Client: My target is a DUF2442 domain-containing protein: MSLSIKKVIAKPDHLLVIDFENGEQGTLDMKPYLNFGVFKKLQDQNEFEQVRVAFDTIEWPSGADLDPEFVYNKATRVVQVAT

My starting antibody Fv is: VH: QVQLVQSGAEVKKPGASVKVSCKASGYTFTKRAIHWVRQAPGQGLEWMGYIIPADGSTKYNEKFKGKATMTSDTSASTAYMELSSLRSDDTAVYYCARFDPKNPNGAYWGQGTTVTVSS VL: DIVMTQSPSTLSASVGDRVTITCKASQSIDEVLAWYQQKPGKAPKLLISDASDLQSGVPSRFSGSGSGTEFTLTISSLQPDDFATYFCQQTYDDSATFGQGTKLEIK

The two are predicted to dock like this:
Amino acid sequence: MSLSIKKVIAKPDHLLVIDFENGEQGTLDMKPYLNFGVFKKLQDQNEFEQVRVAFDTIEWPSGADLDPEFVYNKATRVVQVAT
Amino acid sequence: QVQLVQSGAEVKKPGASVKVSCKASGYTFTKRAIHWVRQAPGQGLEWMGYIIPADGSTKYNEKFKGKATMTSDTSASTAYMELSSLRSDDTAVYYCARFDPKNPNGAYWGQGTTVTVSS
Amino acid sequence: DIVMTQSPSTLSASVGDRVTITCKASQSIDEVLAWYQQKPGKAPKLLISDASDLQSGVPSRFSGSGSGTEFTLTISSLQPDDFATYFCQQTYDDSATFGQGTKLEIK
């Protein structure tokens, strides 16, 4: 239910590490989506690495963006047991 | 909310051309491709191609190369599809659509434009 | 192009029946598959995205499953409003191909 994204980091192999404002962290694998439409430009690692948080979403300079609900629902959560 | 509103129905003679419009609202027009889909009477859905408004790039289903031309006007948030050299088997409903597999409300369709080609 | 093969082409059923429609992809599309309902004279309505994600406002009697190359749409108890044509669509690649459709008719 918290859809706000605090931070996004692009990783190799088209992975995103995402910190949510509610304190959760997740990893989103973008590879299944990179053969379609505006997301094809993100196959270029240099383009993929330019992701940024824009208000409560994430977006790329190419114009592609992701809805916060999609990111929250699809990201695999990292279990944060006391460290 | 995302809406795609298409131009009205068209009746054409064989050999004519037609240009269907699709006006988008409720999102930043350049952020998503606009796809075109054909449905002949009593038939299934057939993907025709897309345009990416941000840079004007297109991809066509090979079946429709030479028949369809897709363009857009970013200042008007409108995509267009022109069909040339119309034949009776071009009679169909033509939809514009935005397909968003990365969005839980993942597809938006125009209402369709009926193009009828009769002699 | 990724070919989507849908079965059956026509299905006759009664209100209250459980029905299953299948869609098979010519190559793996992971889970990037949508299901649509279309009634005569209307644009397709999205029911399910990403193989199993039910869209807002769609009755819970609709469900989807599958990954890779084989996918199913299930209606657990048919209602009169469910008699329509159903399509699958892949958006794994640019070709955005549709299955040929399944017409669900009242028996």

What does the site look like?

Consultant: The target presents Tyr33, Phe36 and Phe70 for packing, alongside acidic Asp65 and Asp67 and basic Lys40 and Lys74. I mark antibody residues HC or LC, for heavy or light chain; unmarked residues are the target's, and numbering is sequential along each chain. All structures and binding outcomes here are computed, not measured.

Client: Does LC D50N help or hurt?

Consultant: It hurts, by prediction. LC Asp50 packs against Lys74 and forms a salt bridge with it. The mutant cannot be placed reliably, but asparagine is similar in size and neutral, so the lost charge probably matters.

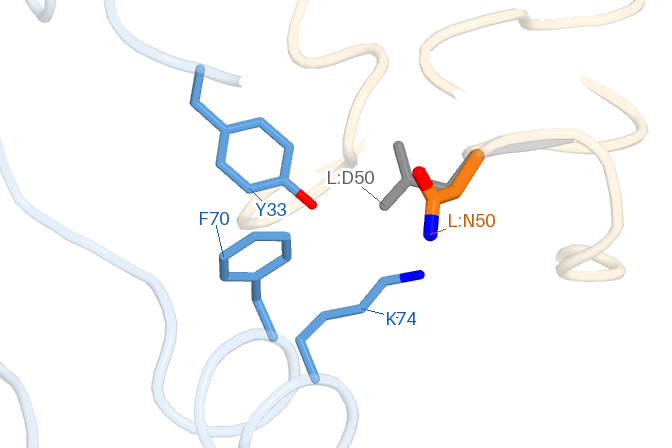
LC D50N near Tyr33, Phe70 and Lys74, with the old side chain gray, the new one orange and target residues blue. Here and below, any dashes link polar atoms that lie close in one sampled model; the description keeps to bonds found in a majority of the models.

Client: Quick sanity check on LC A96I: gain, loss, or wash?

Consultant: A predicted loss. LC Ala96 only grazes Phe36, and isoleucine gives no dependable complex. There may be too little room for a branched side chain.

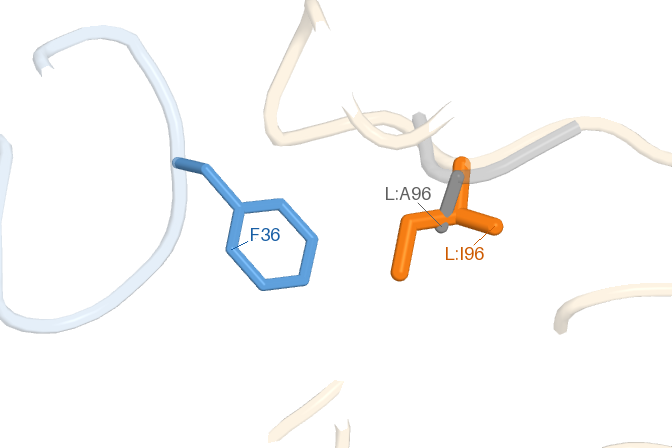
LC A96I beside target Phe36.

Client: After HC K102W, does the antibody bind more or less avidly?

Consultant: More avidly, the prediction suggests. HC Lys102 lies against Tyr33 and Phe70; tryptophan keeps both and also reaches Phe36 and Phe39. This aromatic cluster plausibly prefers an uncharged partner. Elsewhere, HC Tyr50 gains a hydrogen bond to Lys40, while HC Lys31 stops packing against Asp65. This mutant becomes the baseline.

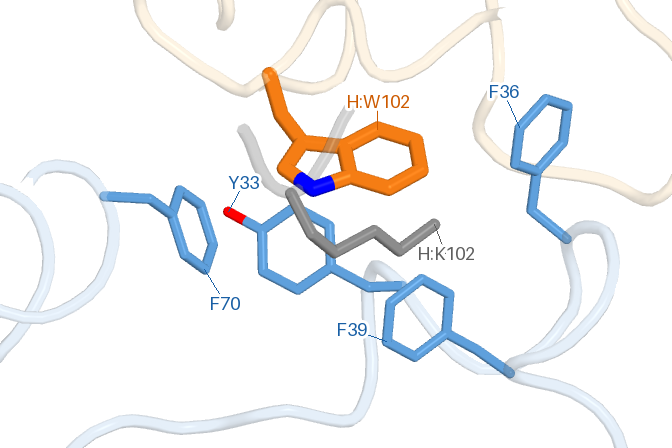
HC K102W among target Tyr33, Phe36, Phe39 and Phe70.

Client: Would LC V32T, T91Y and A96G together hurt how it sticks?

Consultant: Yes, they're predicted to hurt badly. In the baseline, LC Val32 rests on Pro32 and Tyr33, LC Thr91 meets Phe36, and LC Ala96 brushes that same ring. The mutant has no trustworthy pose. Tyrosine might crowd Phe36, but no single substitution can be blamed.

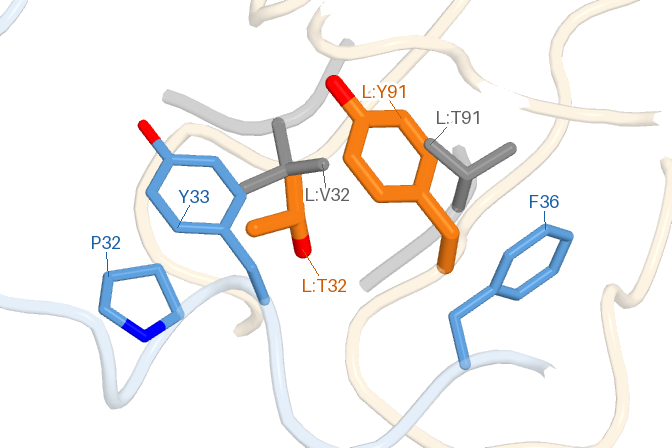
LC T91Y and V32T near target Pro32, Tyr33 and Phe36.

Client: Would HC K31L be a gain or a loss for binding?

Consultant: A large predicted loss. HC Lys31 forms a salt bridge with Asp65, which leucine cannot do. The new contacts are too uncertain to read, but positive charge seems valuable beside this acidic patch.

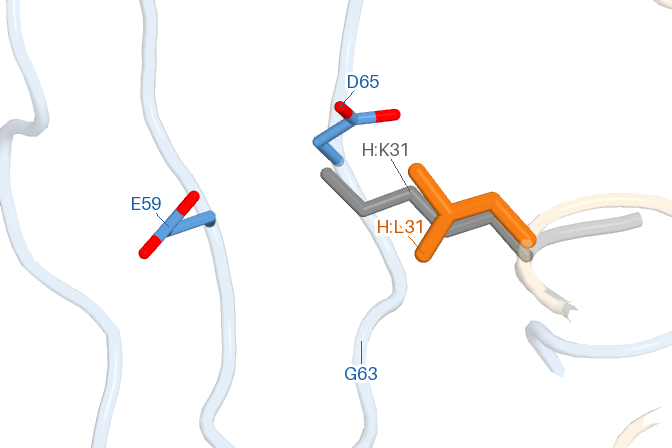
HC K31L near target Glu59, Gly63 and Asp65.

Client: Does HC A33I help or hurt?

Consultant: It's expected to hurt. HC Ala33 just reaches Val38, and isoleucine yields no convincing arrangement. Extra bulk may obstruct the approach to the target.

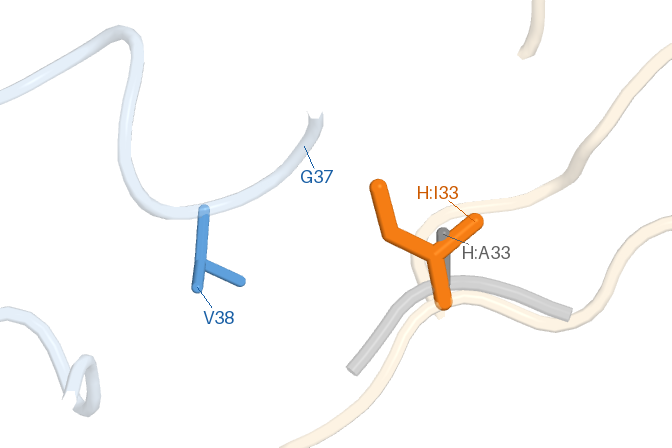
HC A33I beside target Gly37 and Val38.

Client: Quick check on HC W102T with LC D30Y: gain, loss, or wash?

Consultant: A computed gain. HC Thr102 retains Tyr33, Phe39 and Phe70, trading Phe36 for Leu66. LC Tyr30 packs against Pro32, which the aspartate hardly reaches, and aromatic rings often sit well on proline. LC Tyr92 gains a hydrogen bond to Asn35, while HC Tyr50 loses its bond to Lys40. The credit cannot be divided, and both substitutions enter the baseline.

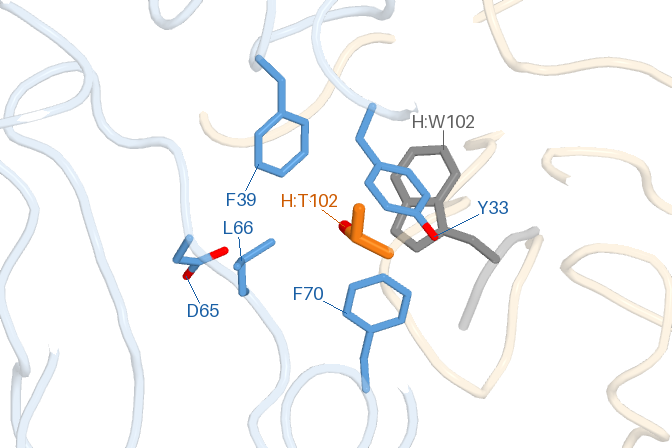
HC W102T among target Tyr33, Phe39, Leu66 and Phe70.

Client: After LC D50W, is binding more or less avid?

Consultant: Less avid, as modelled. Tryptophan lies against Phe70 and Lys74 but gives up the aspartate's salt bridge to Lys74 and hydrogen bond to Tyr33. Since asparagine also falls short, this position apparently wants an acid.

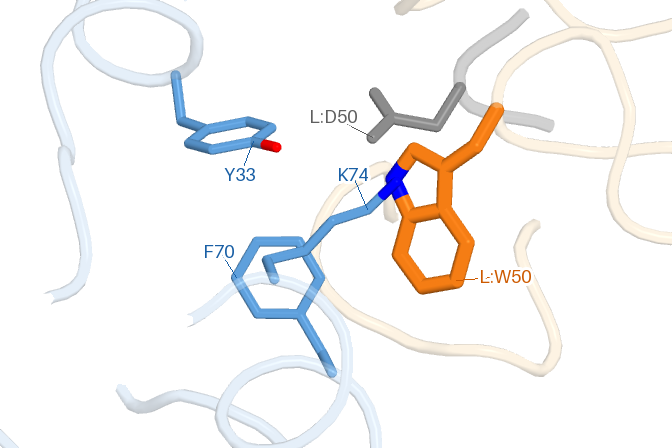
LC D50W near target Tyr33, Phe70 and Lys74.

Client: Would LC Y92W, D93Q and D94Y hurt its hold on the target?

Consultant: Yes, severely, by prediction. LC Tyr92 sits on Pro32 and hydrogen-bonds to Asn35, while LC Asp93 skims Asn35 and Phe36. LC Asp94 bonds to the backbones of Asn35 and Gly37 and pairs with Lys40. No reliable complex emerges for the mutant; disruption of that polar network is a plausible cause.

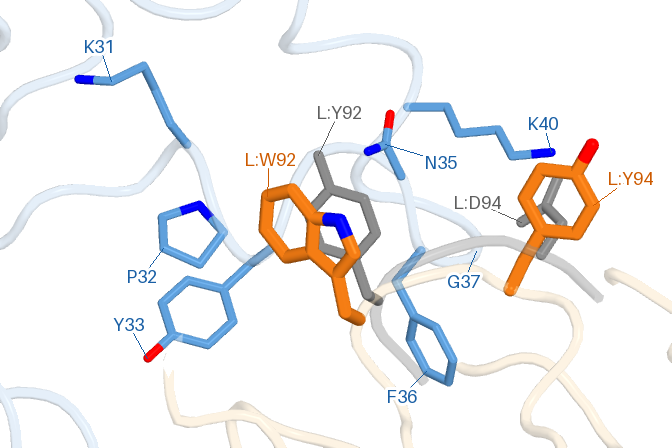
LC D94Y and Y92W near target Pro32, Asn35, Gly37 and Lys40.

Client: Would HC I52E be a gain or a loss?

Consultant: A predicted gain, and it joins the baseline. Isoleucine lightly touches Gly37 and Val38, glutamate only Gly37. Elsewhere, LC Asp50 gains packing against Tyr33, and HC Arg32 loses a hydrogen bond to the Asp65 backbone. These contacts don't clearly explain the improvement.

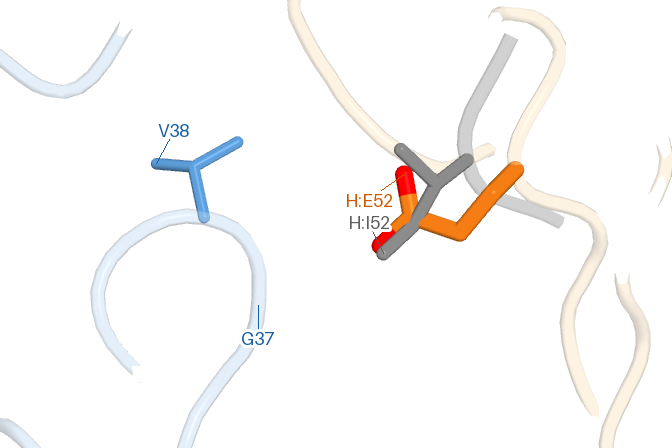
HC I52E beside target Gly37 and Val38.

Client: Do HC Y50D, N103H and P104K together help or hurt?

Consultant: They help, in the model. HC His103 hydrogen-bonds to Asp65 and packs against it and Asp67, whereas asparagine only grazes Asp67 and Phe70. HC Pro104 rests on Asp67 and Glu69; lysine forms a salt bridge with Glu69 and bonds to Asp67 through its own backbone, probably using the amide hydrogen that proline lacks. HC Thr102 also gains a backbone bond with Asp67. HC position 50 goes from brushing Lys40 to no lasting contact. All three carry forward, their separate contributions unknown.

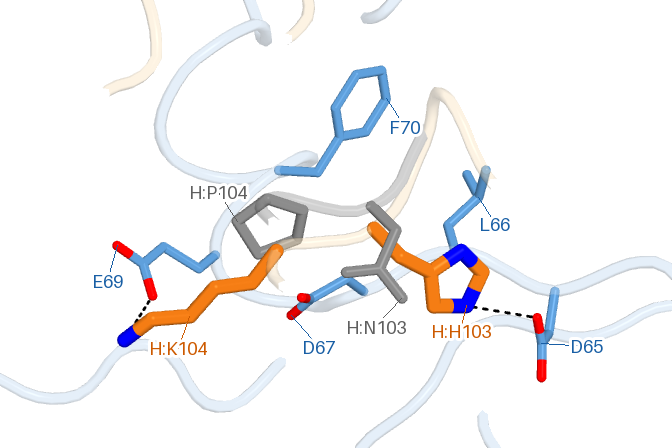
HC P104K and N103H along target Asp65, Asp67 and Glu69.

Client: Quick check on HC H103R with K104P: gain, loss, or wash?

Consultant: A modelled loss. Arginine forms a salt bridge with Asp65 but lacks histidine's packing. Proline leans on Asp67 without the hydrogen bond or the Glu69 salt bridge, and HC Thr102 loses its backbone bond with Asp67. This suggests that the loop's backbone pairing matters alongside charge.

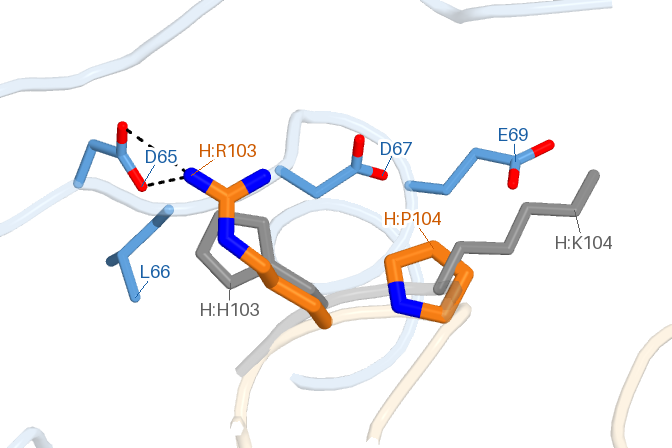
HC H103R and K104P along target Asp65, Asp67 and Glu69.

Client: After HC F99L, does it bind more or less avidly?

Consultant: Less avidly, by prediction. Leucine still meets Phe36, but LC Tyr92 loses its bond to Asn35, and LC Asp94 loses its Gly37 bond and Lys40 packing. The phenylalanine ring may hold this target loop where the light chain can grip it.

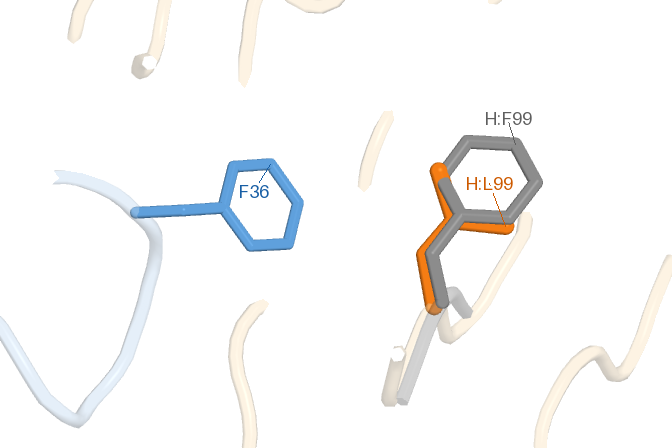
HC F99L beside target Phe36.

Client: Would HC R32K, HC T102H and LC D94K hurt how it sticks?

Consultant: Yes, they're predicted to hurt greatly. HC Lys32 keeps arginine's contacts with Gly63 and Asp65, and HC His102 keeps threonine's packing, though not its bond to the Asp65 backbone. LC Lys94 loses the Gly37 bond and Lys40 salt bridge, while LC Asp50 lets go of Tyr33. Charge reversal beside Lys40 is the likeliest cause, although this mutant doesn't isolate it.

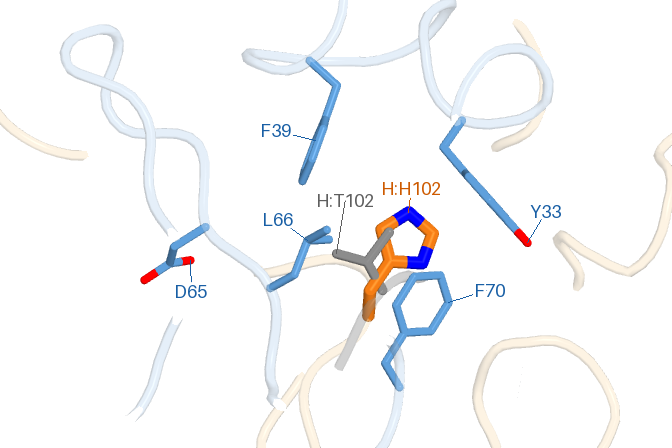
HC T102H among target Tyr33, Phe39, Asp65, Leu66 and Phe70.

Client: Would HC E52D be a gain or a loss?

Consultant: Neither one; predicted binding is about the same. Glutamate makes only glancing contact around Gly37 and Val38, and the shorter aspartate makes none consistently, so reach seems unimportant here. The baseline keeps glutamate.

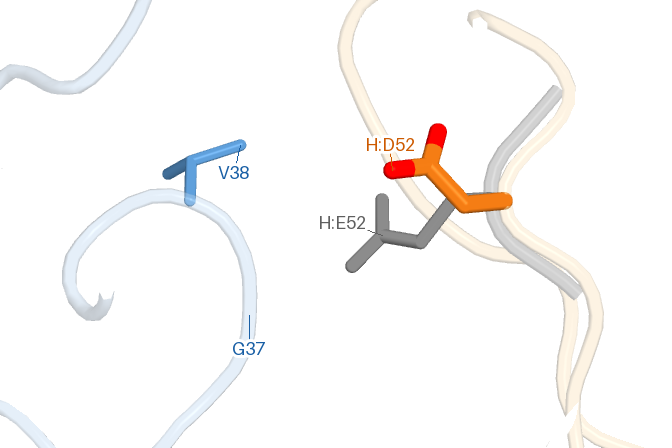
HC E52D beside target Gly37 and Val38.

Client: Which design ranks best overall?

Consultant: The one carrying HC Y50D, I52E, K102T, N103H and P104K with LC D30Y. Its predicted binding is far better than the starting antibody's, and its interface is confidently modelled. Its sequence is: VH: QVQLVQSGAEVKKPGASVKVSCKASGYTFTKRAIHWVRQAPGQGLEWMGDIEPADGSTKYNEKFKGKATMTSDTSASTAYMELSSLRSDDTAVYYCARFDPTHKNGAYWGQGTTVTVSS VL: DIVMTQSPSTLSASVGDRVTITCKASQSIYEVLAWYQQKPGKAPKLLISDASDLQSGVPSRFSGSGSGTEFTLTISSLQPDDFATYFCQQTYDDSATFGQGTKLEIK

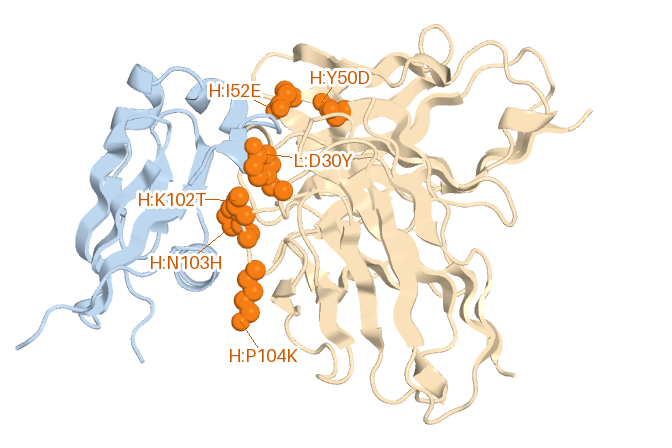
The final complex, with the target pale blue, the antibody pale orange and side chains that differ from the start as orange spheres.

Client: So what does this target want from a binder?

Consultant: The predictions favor uncharged packing on the aromatic patch: a phenylalanine ring at HC 99 against Phe36, and threonine at HC 102 among Tyr33, Phe39 and Phe70, where tryptophan also outranks lysine. The threonine comes paired with LC Tyr30 on Pro32.

Around that patch, they favor complementary charges: LC Asp50 for Lys74, LC Asp94 for Lys40, and HC Lys31 and Arg32 toward Asp65. HC His103 and Lys104 together suit the acidic stretch from Asp65 to Glu69, and either acid serves at HC 52.

They argue against removing the charge at LC 50 or HC 31, putting isoleucine in place of HC Ala33 or LC Ala96, and combinations that replace LC Asp94, enlarge LC Thr91 or return proline to HC 104.